Interviewer: How does an antibody cover exposed hydrophobic side chains while accommodating the arginines among them? That is the problem at this site on a winged helix-turn-helix domain-containing protein from Amycolatopsis.

The target: MTDVIERTPSQEPVVRVQGLEMNLRTGKVRLRGEAVHLTPTEFRLLRMLMLNPNRVSPGWLLERALGGDSRKVRFYVGRLRRKLGDRHHVLIRTAHGAGYRLAGRTASP

The starting Fv: VH: QVQLVQSGSELKKPGASVKVSCKASEYLFILLLFNWVKQAPGQGFEWMGWIFQLYGLLTYAQGFTGRFVFSLDTSVSTAYLQISSLKAEDTATYYCANLLFAEDQYWGQGTTVTVSS VL: DVVMTQTPPSLPVNPGEPASISCRSSQSLVNSGGNTYLHWYLQKPGQSPQLLIYKVSNRFSGVPDRFSGSGSGTDFTLKISWVEAEDVGVYFCSQNLKEKHTFGGGTKLEIK

The two are predicted to dock like this:
């Protein structure tokens, strides 16, 4: 039985978490089979979250990834939530003061 | 589980260069944020900075911005530390470590670089 | 930069005795969410560091419950309720409130 993401050594370009599917090579994203259009910045942010399900991605790291502006992290998390239909913040969770995590199949603190 | 396997100890003369490798055993090498940490003989740890493939980012601690270069080779899942113009003060054990998640840390076994004439 | 000051630098103990190691940071290690980013490591002779305690008081998997951590803000303590021969080595505190890691100077625990 595999972890909450499906992966194989270096040859598997697809990550799957909670109905989300991301092709790491092409950048194509689907939610429950339906295409989701992401900007490059939204893709980079979602990629980090999907590759580390149930783990808090530190805010300082996400900030660095977005050019050093913490306001961009909050802005793009909001855009991701809207595009993913995550109105109640149950898929992308805020870890107050620490960062953000993507809720995986197996919940953990 | 992630294992970080480092290259063997090196004996070098002042002015030479050394390249320490850190091979990851995990499938998703791009997830690993590689810290480099120096431990001089009989001393504590000194954080040197990190490199992260996923965002193409790196940072060097103050004091390590000159002769020290971090790099990655994704085709062999390996991180590198290169030290040029070696000095006696570079004699140390160098560790690679994934320390991003406090509850899930991985350290290499260390590579001892000895600089002597 | 956050300076970590660790005491004592050397700690000889008899087997079965308690041990206590102090660590002080030059700045608060508490983030806005209330988590405190202070960790403890043991480096046994000839080995790489191994994590003992993370975020002040959480024992890492496999660490015996005779190890405990406490403290708040800038003052932290690692306690060993009874020392065993296998506990010999150098203990380090560390912090990573943000991306930078800084370490205490170490405490060498030795059996008398």
């Amino acid at each position: 039985m595999t972890d909450v993401i499906e992966r194989t050594p270096s040859q598997e370009p697809v990550v799957r978490v909670q109905g989300l599917e991301m092709n790491l090579r092409t950048g194509k994203v689907r939610l429950r089979g339906e295409a989701v259009h992401l900007t490059p910045t939204e893709f980079r942010l979602l990629r980090m979250l999907m590759l580390n399900p149930n783990r808090v991605s530190p805010g300082w790291l996400l900030e660095r990834a977005l050019g050093g502006d913490s306001r961009k992290v909050r802005f793009y998390v909001g855009r991701l939530r809207r595009k993913l239909g995550d109105r109640h913040h149950v898929l992308i969770r805020t870890a107050h003061g620490a960062g953000y995590r993507l809720a995986g199949r197996t919940a953990s603190p | 589980q992630v294992q970080l396997v480092q290259s063997g100890s090196e004996l070098k003369k002042p002015g030479a260069s050394v390249k320490v490798s850190c091979k990851a055993s995990e499938y998703l090498f791009i997830l690993l944020l590689f810290n480099w940490v120096k431990q001089a003989p009989g001393q504590g740890f000194e954080w040197m900075g990190w490199i992260f493939q996923l965002y193409g980012l790196l940072t060097y601690a103050q004091g390590f911005t000159g002769r020290f270069v971090f790099s990655l080779d994704t085709s062999v899942s390996t991180a590198y530390l290169q030290i040029s113009s070696l000095k006696a003060e570079d004699t140390a054990t160098y560790y690679c470590a994934n320390l991003l998640f406090a509850e899930d840390q991985y350290w290499g076994q260390g590579t001892t670089v000895t600089v002597s004439s | 930069d956050v300076v970590m000051t660790q005491t004592p630098p050397s700690l000889p103990v008899n087997p079965g005795e308690p041990a206590s190691i102090s660590c002080r940071s030059s700045q608060s290690l508490v983030n806005s969410g209330g988590n405190t980013y202070l960790h403890w490591y043991l480096q046994k002779p000839g080995q790489s560091p191994q994590l003992l305690i993370y975020k002040v008081s959480n024992r890492f998997s496999g660490v015996p419950d005779r190890f405990s951590g406490s403290g708040s803000g800038t003052d932290f303590t690692l306690k060993i309720s009874w020392v065993e021969a296998e506990d010999v080595g150098v203990y380090f505190c560390s912090q990573n409130l943000k991306e930078k890691h800084t370490f205490g100077g170490g405490t060498k625990l030795e059996i008398k």

Designer: Every structure and binding change here is computed from predicted interfaces, not measured. Antibody residues are marked heavy or light, the rest are the target's, and numbering runs sequentially along each chain. Each trial builds on the incumbent, the best design so far, and is compared with it.

Interviewer: What do heavy L33->Y in CDR-H1 and heavy L54->F in CDR-H2 do?

Designer: Predicted affinity is lower. Heavy 33 moves from L61 to W60, and heavy 54 keeps R47 and L51 but loses M48. The rings may fit less well than the leucines, though either swap could be responsible.

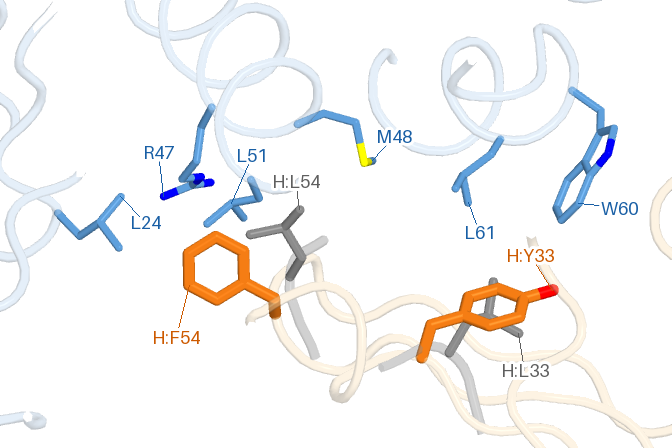
Heavy L33->Y and heavy L54->F near M48, W60 and L61, with old side chains gray, new ones orange and target residues blue. Here and below, any dashes link polar atoms that lie close in one sampled model; a bond that most other predictions lack is treated as absent in the text.

Interviewer: And heavy L58->Q in CDR-H2 with light E99->F in CDR-L3?

Designer: Predicted affinity is far lower, with no reliable pose. Light E99 lies against W60 and forms a salt bridge with R64. Phenylalanine cannot pair with that charge, a plausible cause that this trial doesn't isolate.

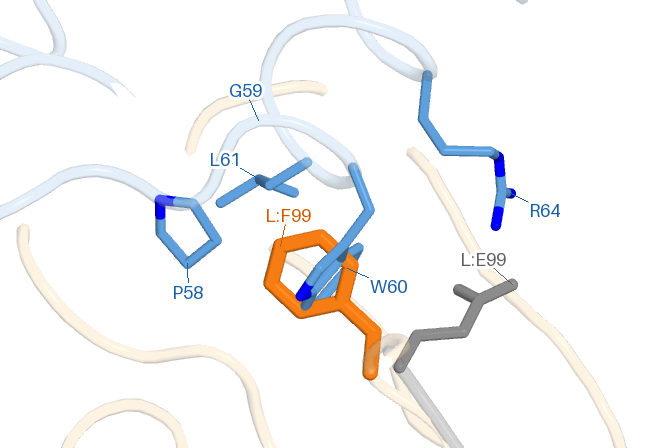
Light E99->F near W60 and R64, laid onto the earlier pose.

Interviewer: What about heavy L31->W in CDR-H1 with heavy F52->R in CDR-H2?

Designer: They give far lower predicted affinity and an uncertain placement. In the incumbent, heavy L31 meets L51, while heavy F52 covers M48 and L61. Extra bulk or buried charge could disrupt this hydrophobic patch.

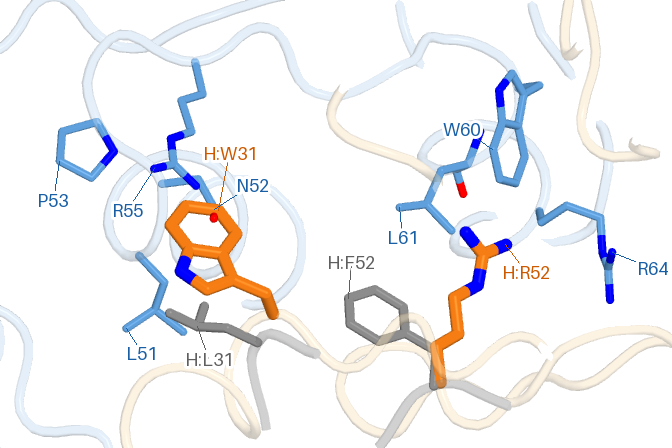
Heavy L31->W and heavy F52->R near L51 and L61, superimposed on the earlier pose.

Interviewer: Heavy L31->I alone?

Designer: Predicted affinity is higher, making this the incumbent. Both isomers rest on L51, and light N31 loses its hydrogen bond to the G97 backbone, so the contacts don't explain the gain.

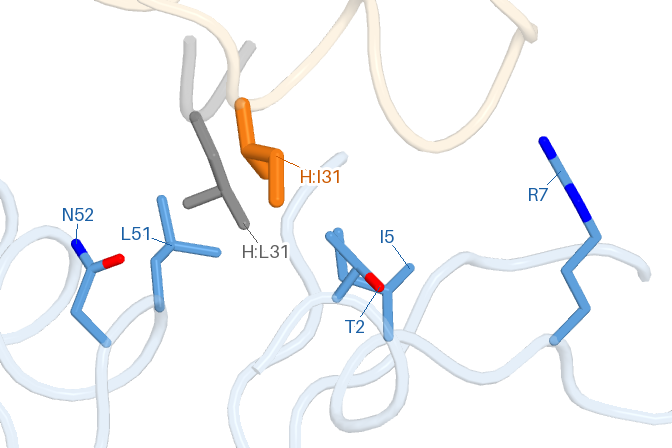
Heavy L31->I beside L51 and N52.

Interviewer: How do heavy Y55->H and heavy L58->V fare in CDR-H2?

Designer: Predicted affinity is much lower. Histidine still touches R44, M48 and A65, but lacks the tyrosine's hydrogen bonds with R44, R47 and M48. Heavy 58 keeps its backbone hydrogen bond to R64, so suspicion falls on the histidine.

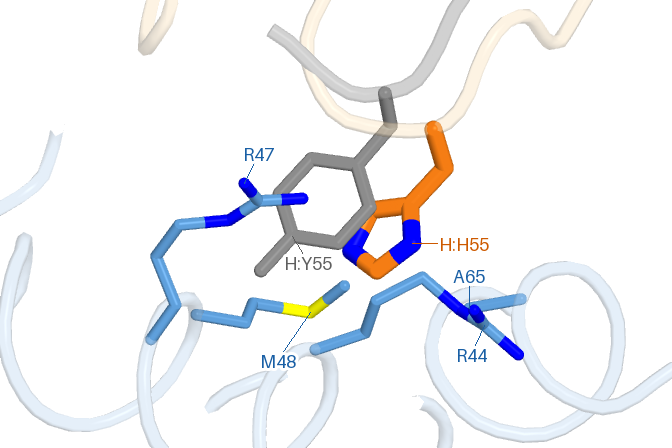
Heavy Y55->H among R44, R47, M48 and A65.

Interviewer: Take heavy F29->N in CDR-H1 with light N31->D in CDR-L1.

Designer: With higher predicted affinity, both carry forward. Light D31 settles against G97, previously only grazed, and heavy N29 brushes V15, L51 and N52, where phenylalanine has no steady contact. The pose shifts: heavy I31 gains M48 and N52, while heavy Y55 loses hydrogen bonds to R47 and M48. Neither swap can take sole credit.

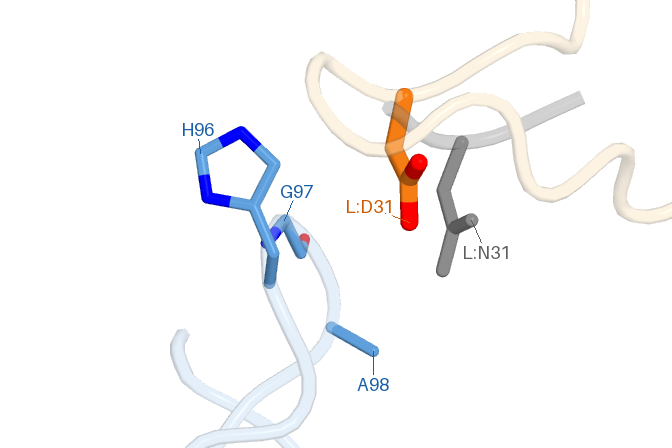
Light N31->D beside H96, G97 and A98.

Interviewer: What of heavy Y27->W in CDR-H1 with heavy F101->N in CDR-H3?

Designer: Predicted affinity is higher, and the pair joins the incumbent. Where phenylalanine simply lies against N52 and R55, asparagine keeps R55 and hydrogen-bonds to N52 and the V56 backbone. Its amide seems suited to this polar loop. Heavy 27 has no steady contact either way, but the pose shifts, so it may still contribute.

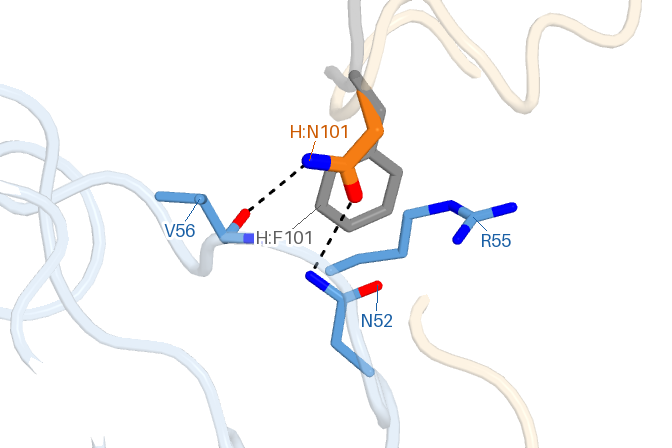
Heavy F101->N with N52, R55 and V56.

Interviewer: Heavy N29->S with heavy Y55->I?

Designer: That pair has lower predicted affinity. Heavy 29 stays marginal, now brushing only L51. Isoleucine at heavy 55 touches R44 and A65, but gives up M48 and the hydrogen bond to the R44 backbone, perhaps for want of tyrosine's reach and hydroxyl.

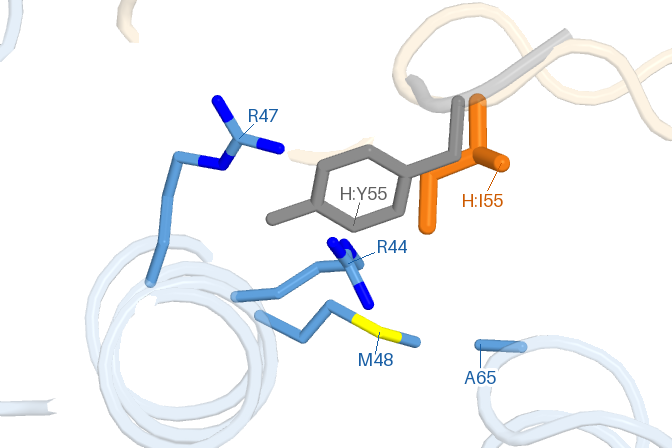
Heavy Y55->I near R44, M48 and A65.

Interviewer: And heavy Y55->R with nearby heavy L57->K?

Designer: Predicted affinity is far lower. Heavy 55 loses all steady contact, and lysine only skims R64 and A65, where leucine packs. The target's arginines may repel the added positive charges.

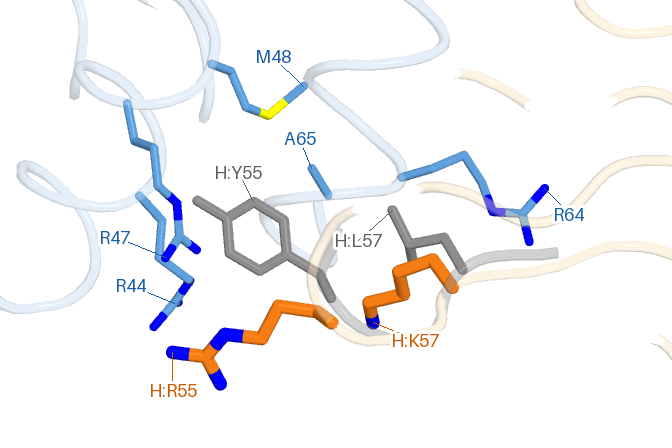
Heavy Y55->R and heavy L57->K near R44, R47 and R64.

Interviewer: What happens with the reversal, heavy I31->L?

Designer: Predicted affinity is lower. Leucine keeps L51 and N52 and adds M48, but the incumbent's backbone-to-backbone hydrogen bond with L51 disappears. Isoleucine wins in both backgrounds, possibly because branching nearer the backbone shapes the loop favorably.

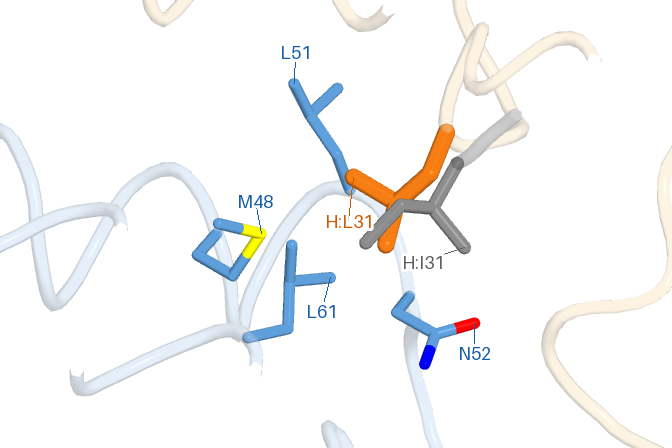
Heavy I31->L beside M48, L51 and N52.

Interviewer: Heavy L100->V, in CDR-H3?

Designer: Predicted affinity is about the same, so the incumbent stays. The shorter valine keeps P58 and loses L61, suggesting that this L61 contact is dispensable.

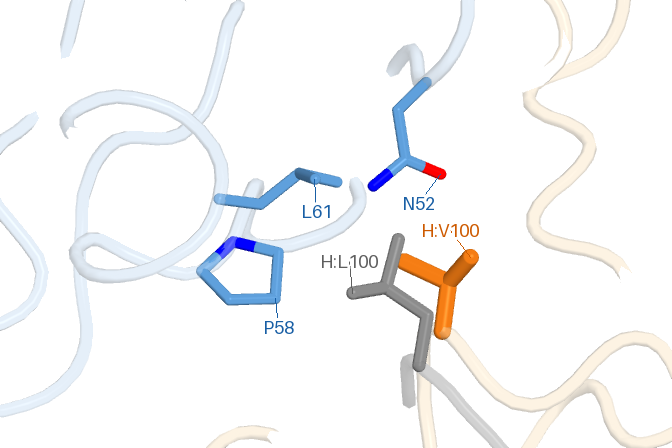
Heavy L100->V near P58 and L61.

Interviewer: How about heavy F52->L?

Designer: It leaves predicted affinity essentially unchanged and isn't kept. Leucine holds L61 while releasing M48, so a hydrophobic side chain without a ring appears sufficient.

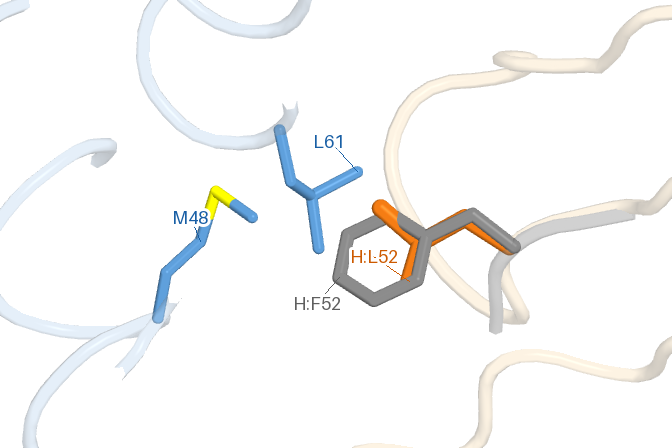
Heavy F52->L with M48 and L61.

Interviewer: What follows from heavy N29->F with heavy W50->Q in CDR-H2?

Designer: Far lower predicted affinity, and no trustworthy pose. Heavy W50 lies against W60 and R64, offering a broad face that glutamine lacks. Earlier designs dock with heavy F29, so losing tryptophan is the likelier cause.

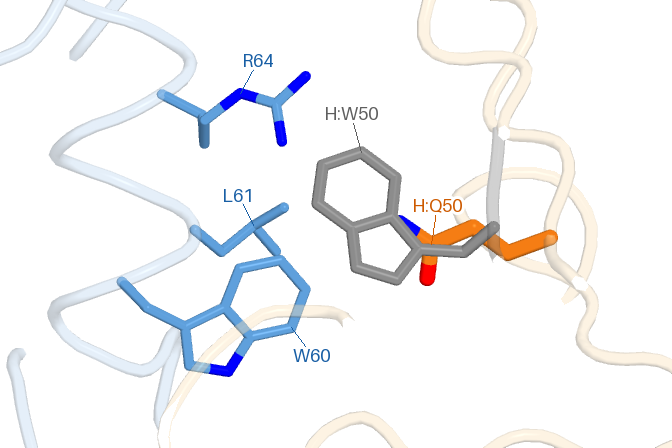
Heavy W50->Q near W60, L61 and R64.

Interviewer: Light K98->I, in CDR-L3?

Designer: Predicted affinity is much lower. Lysine only grazes W60, isoleucine makes no steady contact, and the pose shifts. So faint a contact doesn't explain the loss; the lysine might support its loop's shape.

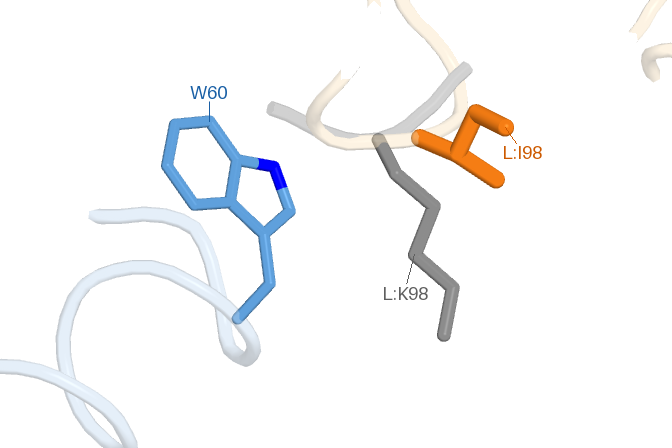
Light K98->I near W60.

Interviewer: Heavy I31->Y together with heavy L57->P?

Designer: Predicted affinity comes out far lower. Tyrosine adds M48, L61 and a hydrogen bond to S57, but loses the backbone bond with L51. Proline keeps A65 and drops R64, while heavy L54 leaves R47. Either tyrosine's bulk or proline's constrained backbone could be responsible.

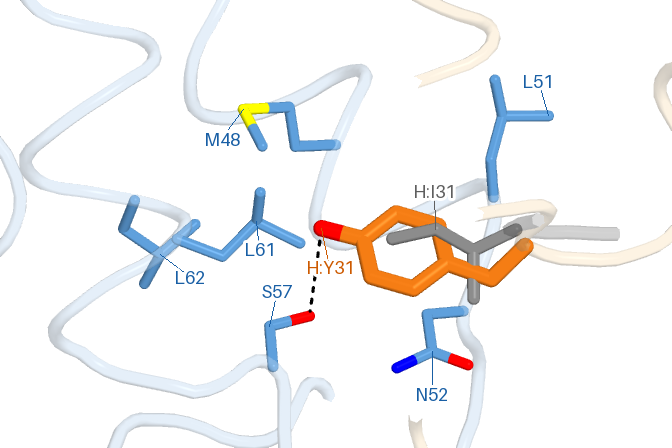
Heavy I31->Y among M48, L51, S57 and L61.

Interviewer: And heavy L58->D with light S32->N in CDR-L1?

Designer: Predicted affinity hardly moves, and the incumbent stands. Heavy 58 still bonds to R64 through its backbone, which may explain the tolerance. Light 32 goes from brushing H96 and G97 to brushing only G97.

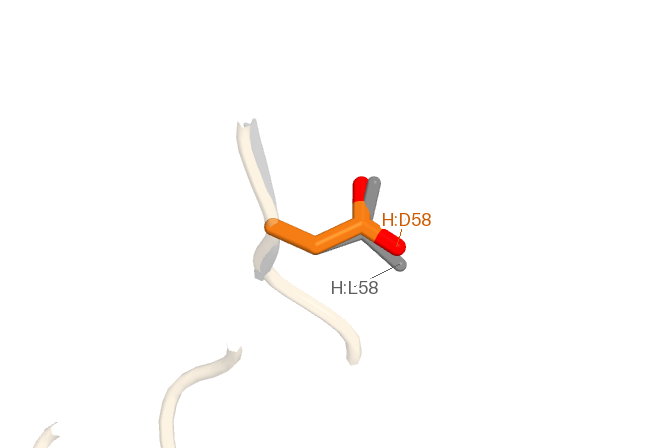
Heavy L58->D, with no target residue close enough to draw.

Interviewer: Which design is best overall?

Designer: The one carrying heavy Y27->W, heavy F29->N, heavy L31->I, heavy F101->N and light N31->D. Its predicted affinity is far higher than the starting design's, and its interface is confidently modelled.

Its sequence: VH: QVQLVQSGSELKKPGASVKVSCKASEWLNIILLFNWVKQAPGQGFEWMGWIFQLYGLLTYAQGFTGRFVFSLDTSVSTAYLQISSLKAEDTATYYCANLLNAEDQYWGQGTTVTVSS VL: DVVMTQTPPSLPVNPGEPASISCRSSQSLVDSGGNTYLHWYLQKPGQSPQLLIYKVSNRFSGVPDRFSGSGSGTDFTLKISWVEAEDVGVYFCSQNLKEKHTFGGGTKLEIK

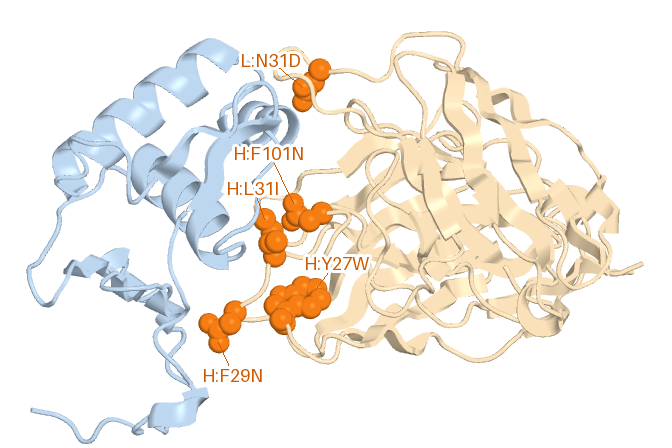
The final complex, target pale blue and binder pale orange, with side chains that differ from the start as orange spheres.

Interviewer: So what does this target want from a binder?

Designer: The predictions favor hydrophobic cover over the helices: isoleucine at heavy 31 against L51, phenylalanine or leucine at heavy 52 against L61, and leucine or valine at heavy 100 on neighboring P58. They also favor keeping light K98.

Less directly, paired swaps support heavy W50 and light E99 against W60 and R64, heavy Y55 bonding to the R44 backbone, and heavy L57 on R64 and A65. The target's loops appear to suit polar partners, with heavy N101 at N52 and V56 and light D31 at G97. Heavy D104, never varied, forms a salt bridge with R55.

Combinations that put positive charge at heavy 52, 55 or 57, or large rings at heavy 31, 33 or 54, are disfavored. Extra contacts alone don't ensure higher predicted affinity.